# Substitutions in a nanobody designed against a thioredoxin domain

A tryptophan sits just ahead of the Cys-Gly-Ser-Cys motif in this thioredoxin domain-containing protein from Methanocorpusculum, the target of a 117-residue nanobody. Every structure and every effect on binding described here comes from computational prediction, not from measurement.

Target sequence: MRIDSDLPAQPTEALPILALDEANFNTFTLQIPALVIDFFTDWCGSCRFFAEIFSDVSLEYPEIQFCICNTEENSRIAAELRIRAVPTLMFIKNGTVVKICNGALSKEEFREDLNSVFRT

Starting nanobody: EVQLVESGGGLVQPGGSLRLSCVGSGRAFGVYTMGWYRQAPGQEPEFLARITTDGSTTYADSVKGRFTISRDLAKSTVYLQMDYLKPEDTAVYYCNADSSYFGSEAWGQGTQVTVSS

Predicted starting complex, target first:
């Protein structure tokens, strides 16, 4: 009998996108060597537009942990990191913030930043 | 857009068990609040169970203690274990995904559960 467990599951190299909150933020940002965070709020049209770009582009970078963080639900994190507008992208390399982008990026702009930060 | 596919429905005798599965597409499965609902003919849809992004669960009183929601993020799958099934549980069961991040809600096409001797 053929083993049906060989049917495609999600790729084992692809990391699922994670929702960060006050309980897990420090753990993931300090332990994961390549991480990018999309800070958003619930009633933000540009955040919603960028969310599709963020999710689509994540498929191209399986080695990077893509994360989201709701600034209304996590206002202490947003204040400590001085997140003043949404959407805001934060690029973290080896536990250190190396780049912050304010506003929604195009797919091309986002790829360029990911490549510059994580693939050079 | 997440796409949802339910499976595991069928005919079962009263007192029996079924496990429903709902497989979601894409890498973003873990940012959805996942839920199960059911609808019998001529009735309003009924909420059954919800699992939020942090893994917290909520159940409707009508199924608490008999139904268990769980998920496997690596397989992009949410489950509904249904035990001690009654004829009143006969309905079409729907998987739901809701995300404030995408500002969208997705539904599966449903799977029939029939509890009859």
């Amino acid at each position: 009998m053929r083993i049906d467990s060989d049917l495609p599951a999600q790729p084992t190299e692809a990391l699922p996108i994670l929702a960060l909150d006050e309980a897990n933020f420090n753990t993931f940002t300090l332990q994961i060597p390549a991480l990018v965070i999309d800070f958003f709020t619930d009633w933000c049209g540009s955040c919603r537009f960028f969310a599709e770009i963020f999710s689509d582009v994540s498929l191209e970078y399986p080695e990077i942990q893509f994360c989201i963080c709701n600034t209304e639900e996590n206002s202490r994190i947003a204040a400590e990191l001085r997140i003043r507008a949404v959407p805001t992208l934060m690029f973290i390399k080896n536990g250190t913030v190396v780049k912050i982008c304010n506003g929604a990026l195009s797919k091309e702009e986002f790829r360029e930043d990911l490549n510059s930060v994580f693939r050079t | 857009e997440v796409q949802l596919v339910e499976s595991g429905g069928g005919l079962v005798q009263p007192g029996g068990s079924l496990r429903l599965s709902c497989v979601g597409s894409g890498r973003a499965f873990g940012v959805y609040t996942m839920g199960w609902y059911r609808q019998a003919p001529g009735q309003e849809p009924e909420f059954l169970a919800r699992i939020t992004t942090d893994g917290s669960t909520t159940y409707a009183d009508s199924v608490k203690g008999r139904f268990t929601i769980s998920r496997d993020l690596a397989k992009s799958t949410v489950y509904l274990q249904m035990d001690y099934l009654k004829p009143e549980d006969t309905a079409v069961y729907y998987c739901n995904a809701d995300s404030s991040y995408f500002g969208s809600e997705a539904w599966g096409q449903g799977t029939q559960v029939t509890v009859s001797s």

Residues are numbered sequentially along each chain, without an antibody numbering scheme. All substitutions are in the nanobody's binding loops, CDR1, CDR2 and CDR3. Each variant is built on and compared with the current lead, the best design so far, which is initially the starting nanobody.

## p.Ser100Gly

Ser100, in CDR3, forms a hydrogen bond with the target's Asp42. With glycine here, computed binding goes down, and the starting design is kept. The variant has no reliable pose. Glycine lacks the hydroxyl and loosens the backbone, and in this setting nothing appears to compensate.

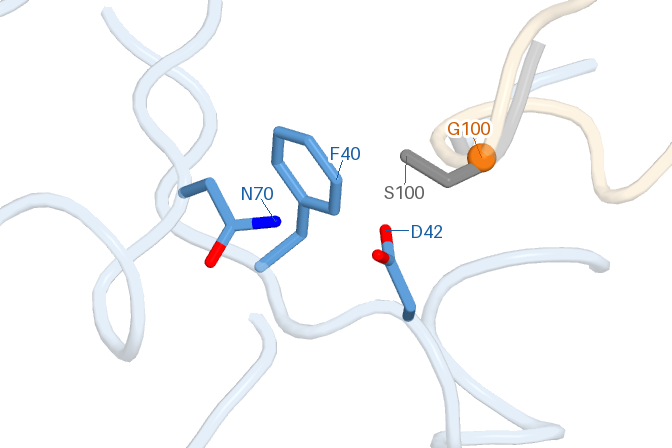
p.Ser100Gly near target Phe40, Asp42 and Asn70; close-ups show old side chains in gray, new ones in orange and target residues in blue. Only one of the repeated predictions is pictured each time, with dashes for its possible hydrogen bonds; the text counts only contacts that most of the models share.

## p.Thr53Pro + p.Gly103Ser

Thr53 in CDR2 grazes the target's Ala19, and Gly103 in CDR3 grazes its Arg48. The pair is disfavored by the calculation and is dropped. Its placement is uncertain, and such faint original contacts explain little, although proline might distort CDR2.

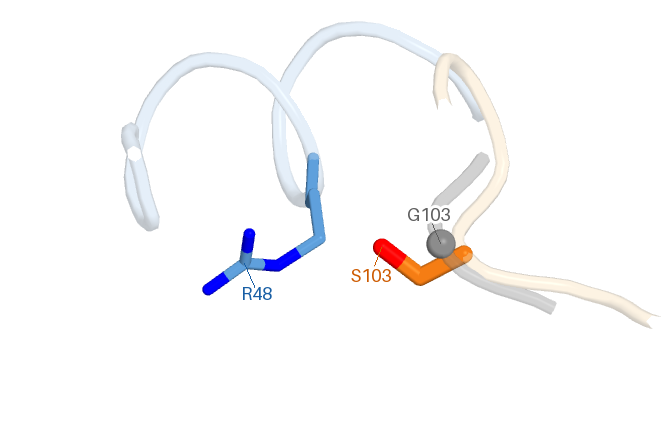
p.Gly103Ser beside target Arg48.

## p.Arg27Val + p.Tyr101Val

Arg27 in CDR1 hydrogen-bonds to the target backbone at Leu15, Ser58 and Ile64, pairs backbone to backbone with Ile17, and lies against Leu15 to Ile17, Ser58 and Leu59. Tyr101 in CDR3 hydrogen-bonds to the target's Asp38 and rests against it, Phe40, Ala51 and Ile68.

Predicted binding is much weaker, and the current lead stands. No convincing complex emerges. Valine is short and has no polar side-chain group, so two likely anchors disappear together.

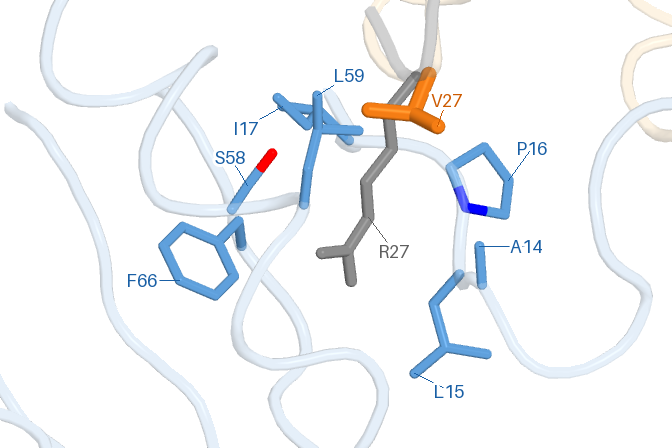
p.Arg27Val overlaid on the earlier pose, near target Leu15, Ile17, Ser58 and Leu59.

## p.Arg27Met + p.Gly103Val

Here methionine replaces the extensively hydrogen-bonded Arg27, and valine replaces Gly103 at the edge of the target's Arg48. The variant comes out far behind in the prediction and is discarded, without a dependable pose. Methionine has much of arginine's reach but none of its side-chain hydrogen-bond donors. Length alone may be insufficient, though the valine could also contribute.

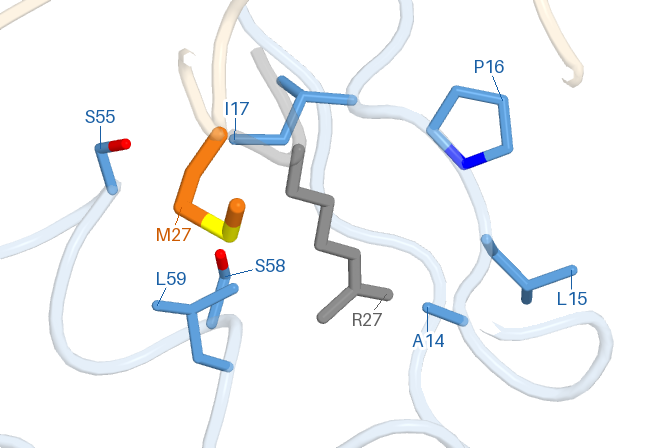
p.Arg27Met overlaid on the earlier pose, near target Leu15, Ile17, Ser55 and Ser58.

## p.Tyr101Arg + p.Phe102Leu

These substitutions alter neighboring CDR3 rings: Tyr101, bonded to the target's Asp38, and Phe102, which lies on the target helix at Ala51, Glu52 and Ser55. Computed binding goes down sharply, so neither is kept. The complex is poorly defined. Arginine could in principle pair with Asp38, but the nonpolar surroundings probably suit a ring better, and leucine offers less surface than phenylalanine.

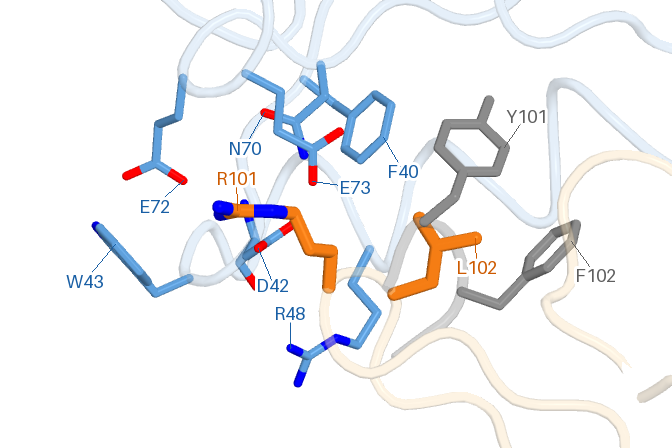
p.Tyr101Arg + p.Phe102Leu overlaid on the earlier pose, near target Phe40, Asp42, Trp43 and Arg48.

## p.Arg27Phe + p.Asp54Arg

Phenylalanine takes the place of Arg27 and its bonds to the target backbone, while arginine replaces Asp54, a CDR2 residue that just brushes the target's Asp21. This variant is expected to be a weaker binder and is set aside. It cannot be placed with confidence. Any attraction between Arg54 and Asp21 may be outweighed by the hydrogen bonds lost at position 27.

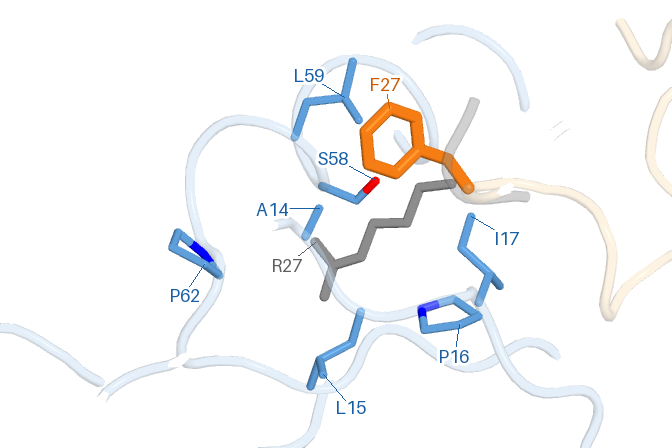
p.Arg27Phe near target Leu15, Ile17, Ser58 and Leu59.

## p.Asp54Ser

Asp54, in marginal contact with the target's Asp21, now changes alone. Computed binding goes up, and this variant becomes the current lead. Ser54 settles against Asp21. The likely reason is that a small, neutral side chain can approach the target's carboxylate without the repulsion between like charges.

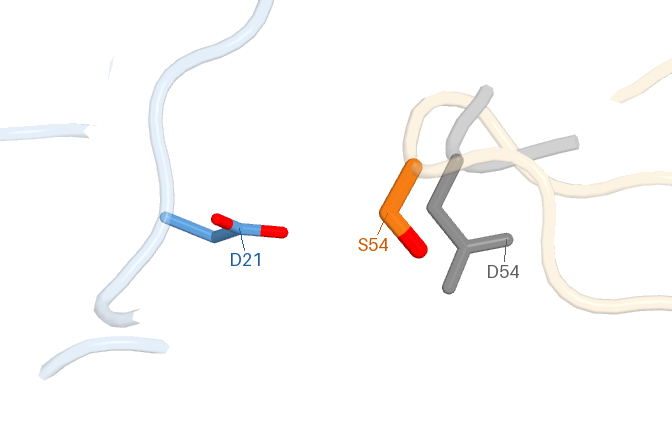
p.Asp54Ser beside target Asp21.

## p.Asp98Val

Asp98 in CDR3 has no persistent contact with the target. With valine, predicted binding is essentially unchanged, and the current lead retains aspartate. Val98 finds no steady partner either, which may be why trading a charge for a nonpolar group matters so little here.

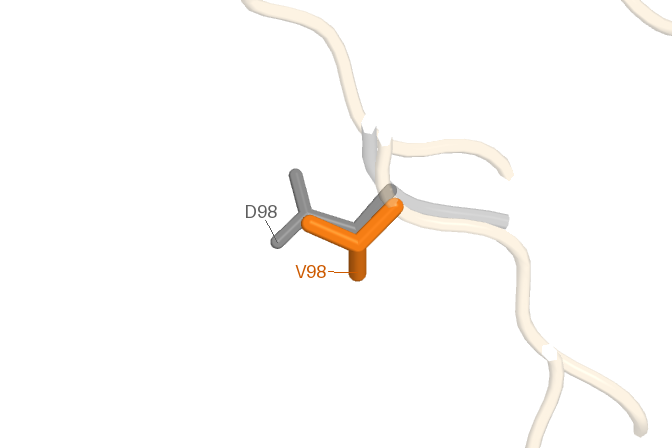
p.Asp98Val, with no target residue near enough to show.

## p.Val31Trp + p.Thr53Phe

Val31 in CDR1 sits against the target's Ile17 and Ile68, and Thr53 now rests on its Ala19. The two aromatic replacements are strongly disfavored by the calculation and are not retained. No trustworthy pose results. Both original side chains are compact and already touch the target, so one or both rings may simply lack room.

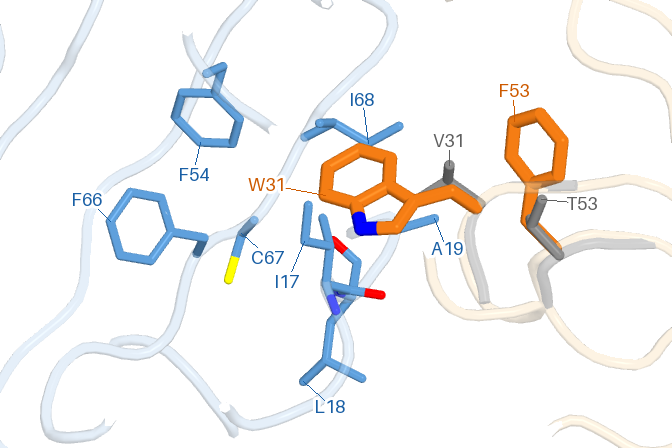
p.Val31Trp + p.Thr53Phe overlaid on the earlier pose, near target Ile17, Ala19 and Ile68.

## p.Val31Thr + p.Gly103Trp

Threonine replaces Val31 against the target's Ile17 and Ile68, and tryptophan replaces Gly103, which scarcely reaches the target's Arg48. The variant comes out ahead in the prediction and is the new current lead.

Thr31, similar in shape to valine, keeps both contacts. Trp103 spreads across the target's Trp43, Cys44, Gly45 and Arg48. Covering this patch with a broad ring plausibly explains the gain, but the two substitutions are not tested separately.

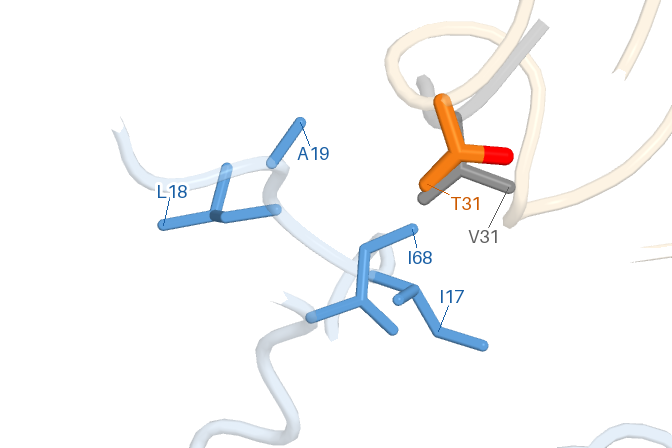
p.Val31Thr near target Ile17, Leu18, Ala19 and Ile68.

## p.Arg27Val + p.Tyr101Thr

In the current lead, Arg27 touches the target's Ala14 and Leu59 and hydrogen-bonds with Ser58 and the backbone of Leu15 and Ile17. Tyr101 still bonds to the target's Asp38 amid Phe40, Ala51 and Ile68.

Predicted binding is far weaker, and both substitutions are rejected. The pose is unresolved. Threonine keeps a hydroxyl but probably cannot deliver it to Asp38, and valine lacks arginine's reach.

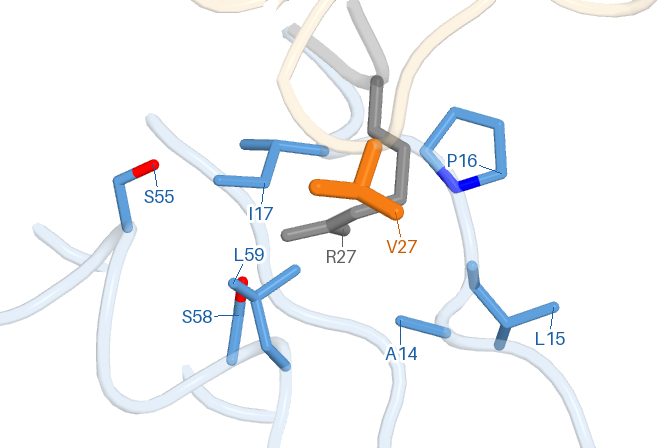
p.Arg27Val near target Ala14, Leu15, Ser58 and Leu59.

## p.Thr31Met + p.Ser100Asp

Thr31 contacts the target's Ile17 and Ile68, while Ser100 touches and hydrogen-bonds to its Asp42. Computed binding goes down steeply, leaving the current lead in place. The model finds no secure arrangement. Aspartate would bring a negative charge beside Asp42, and methionine may crowd position 31; either could be responsible.

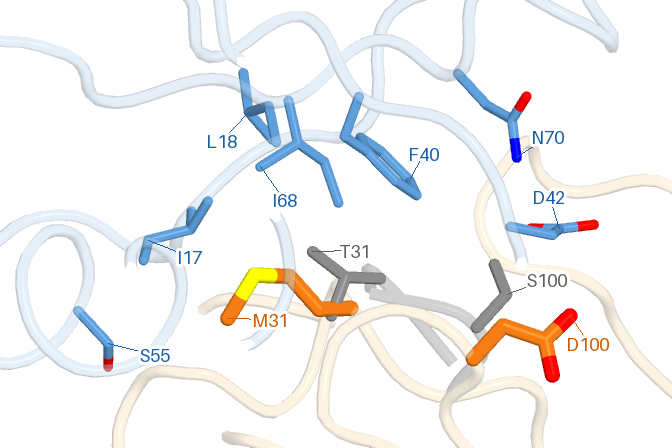
p.Thr31Met + p.Ser100Asp near target Ile17, Phe40, Asp42 and Ile68.

## p.Asp98Val + p.Ser100Gly

Two earlier substitutions are combined, replacing Asp98, which has no steady target contact, and Ser100, the partner of the target's Asp42. The variant is expected to be a stronger binder and takes over as the current lead.

Val98 now leans on the target's Trp43, and Gly100 forms a backbone-to-backbone hydrogen bond with that same residue. Glycine may let the loop settle closer, bringing valine within reach. Neither substitution helped alone, but those variants also lacked Thr31 and Trp103, so the gain may depend on the pairing, the background or both.

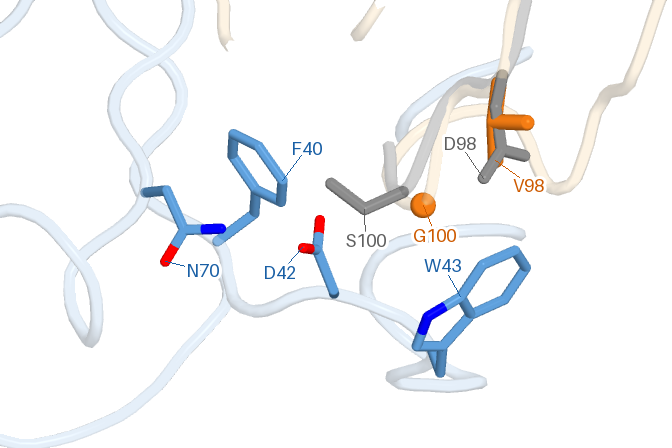
p.Asp98Val + p.Ser100Gly near target Phe40, Asp42, Trp43 and Asn70.

## p.Arg27Tyr + p.Ser99Arg

Arg27 bridges the target's Leu15 and Ser58, while Ser99 in CDR3 only skims its Trp43. This combination comes out far behind in the prediction and is not carried forward. It has no well-defined pose. Tyrosine is unlikely to reproduce arginine's several hydrogen bonds, and a long side chain at position 99 may disturb the loop.

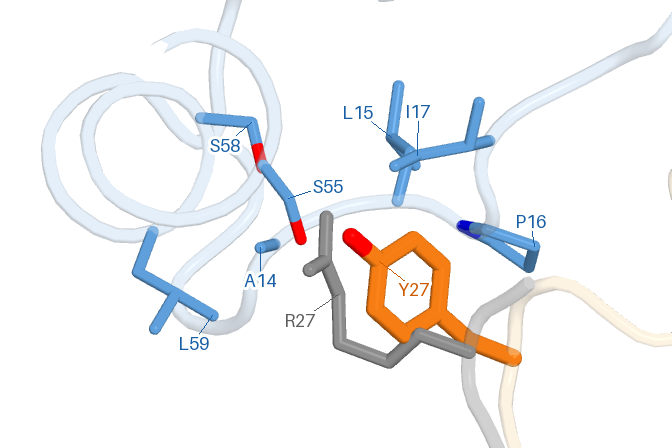
p.Arg27Tyr overlaid on the earlier pose, near target Leu15, Ile17, Ser58 and Leu59.

## p.Gly100Pro + p.Tyr101Trp

Gly100 bonds to the backbone of the target's Trp43, and Tyr101 bonds to its Asp38 beside Phe40, Ala51 and Ile68. The variant is disfavored by the calculation, so both original residues stay.

Pro100 preserves the backbone bond and touches the target's Asp42 and Trp43. Trp101 still hydrogen-bonds to Asp38 and meets the target's Phe40, Ala51, Phe54 and Ile68, while Phe102 gains contact with target Glu52. These contacts do not explain the decline; strain from the rigid proline or the larger ring is possible.

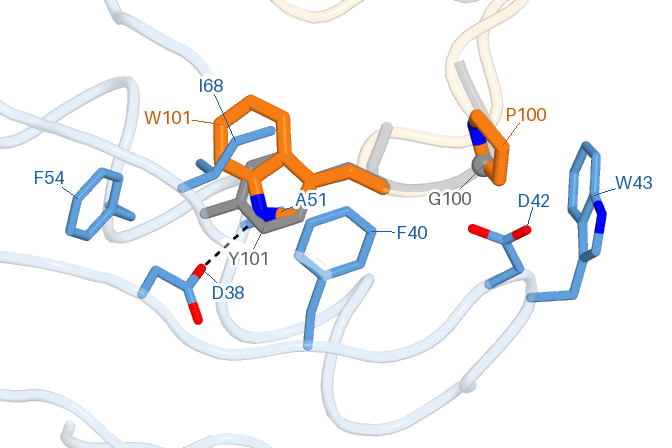
p.Gly100Pro + p.Tyr101Trp near target Asp38, Phe40, Trp43 and Phe54.

## p.Phe102Thr

Phe102 covers Ala51 and Ser55 on the target helix. With threonine, predicted binding is much weaker, and phenylalanine is retained. Thr102 makes a hydrogen bond involving backbone with the target's Arg48, but the original packing is gone, and Thr53 loses touch with target Ala19. Because this substitution is isolated, it strongly suggests that the ring helps seat the whole nanobody.

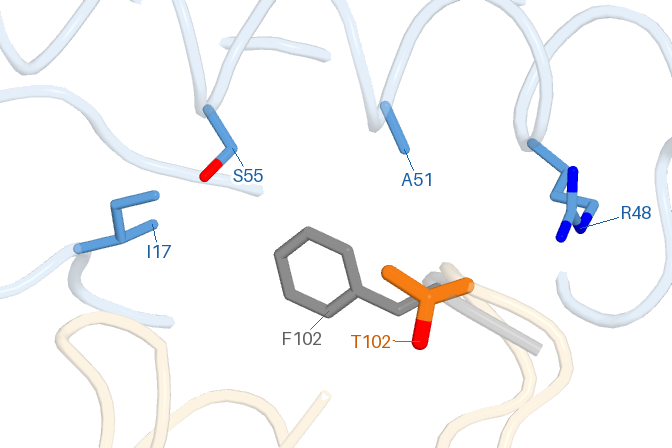
p.Phe102Thr near target Ile17, Arg48, Ala51 and Ser55.

## p.Gly100Ser + p.Trp103Gly

These reversions replace Gly100, bonded to the target's Trp43, and Trp103, which covers its Trp43 to Gly45 and Arg48. Computed binding goes down, and the current lead holds. Ser100 regains the hydrogen bond to target Asp42, but Gly103 hardly reaches Arg48, and Val98 parts from Trp43. The contacts around Trp43 appear to be worth more together than the restored bond.

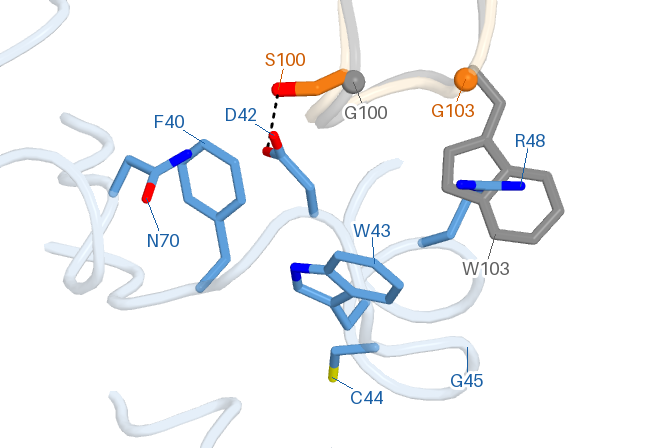
p.Gly100Ser + p.Trp103Gly near target Asp42, Trp43, Cys44 and Arg48.

## p.Gly100Leu

Leucine replaces Gly100, the backbone partner of the target's Trp43. This variant is expected to be a weaker binder and is passed over. Leu100 rests on the target's Asp42, but both the backbone bond and the contact between Val98 and Trp43 vanish. The bulky side chain probably holds the loop away.

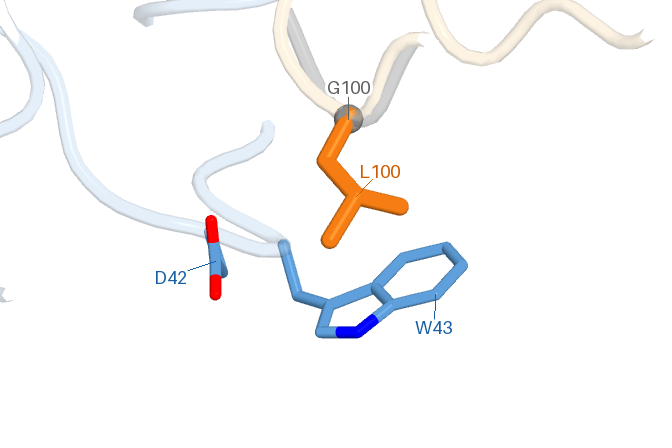
p.Gly100Leu beside target Asp42 and Trp43.

## p.Thr31Ser + p.Ser99Arg

Thr31 nestles against the target's Ile17, Ala19 and Ile68, and Ser99 lies at the fringe of its Trp43. The variant is strongly disfavored by the calculation and is dropped, with no credible pose. Serine gives up a methyl group that may fill this nonpolar patch. However, both variants containing Arg99 fare very poorly, so the cause cannot be assigned.

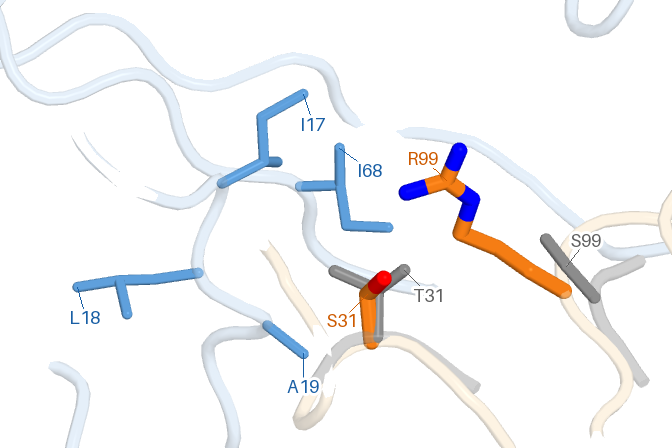
p.Thr31Ser + p.Ser99Arg overlaid on the earlier pose, near target Ile17, Ala19 and Ile68.

## What this target wants from a binder

The best design overall carries p.Val31Thr + p.Asp54Ser + p.Asp98Val + p.Ser100Gly + p.Gly103Trp. Its interface is modelled with confidence, and its predicted binding is much stronger than that of the starting nanobody.

Final nanobody: EVQLVESGGGLVQPGGSLRLSCVGSGRAFGTYTMGWYRQAPGQEPEFLARITTSGSTTYADSVKGRFTISRDLAKSTVYLQMDYLKPEDTAVYYCNAVSGYFWSEAWGQGTQVTVSS

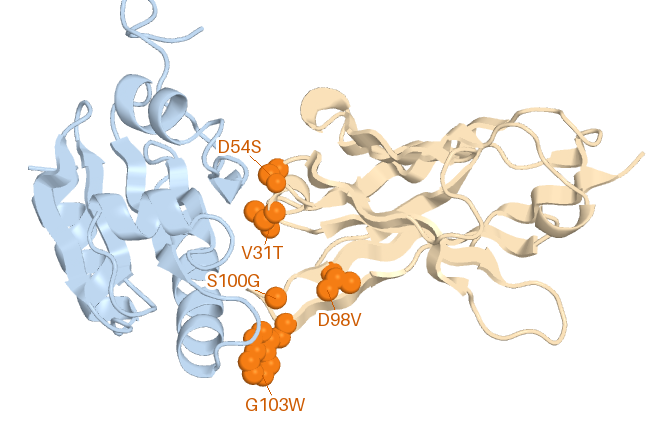
The final complex, with the target in pale blue, the nanobody in pale orange and side chains that differ from the start as orange spheres.

The predictions favor keeping three original nanobody residues. Arg27 supplies long-reaching hydrogen-bond donors near the target's Leu15 and Ser58. Tyr101 offers a ring to the target's Phe40, Ala51 and Ile68 and a hydroxyl to Asp38, and Phe102 lays a ring on the target helix. The evidence is most direct for Phe102, since the other two never change alone.

Around the target's Trp43, the predictions favor a combination: nonpolar Val98, Gly100 with its backbone hydrogen bond, and broad Trp103 over the start of the cysteine motif. Elsewhere they favor compact side chains, with threonines at 31 and 53 against the target's Ile17, Ala19 and Ile68, and neutral Ser54 beside its Asp21.

The calculations argue against an acid facing the target's Asp21, bulk at position 100 and a small residue at 102. Less certainly, because these changes come in pairs, they discourage replacing Arg27 or Tyr101, large residues at 31 or 53, aspartate at 100 and arginine at 99.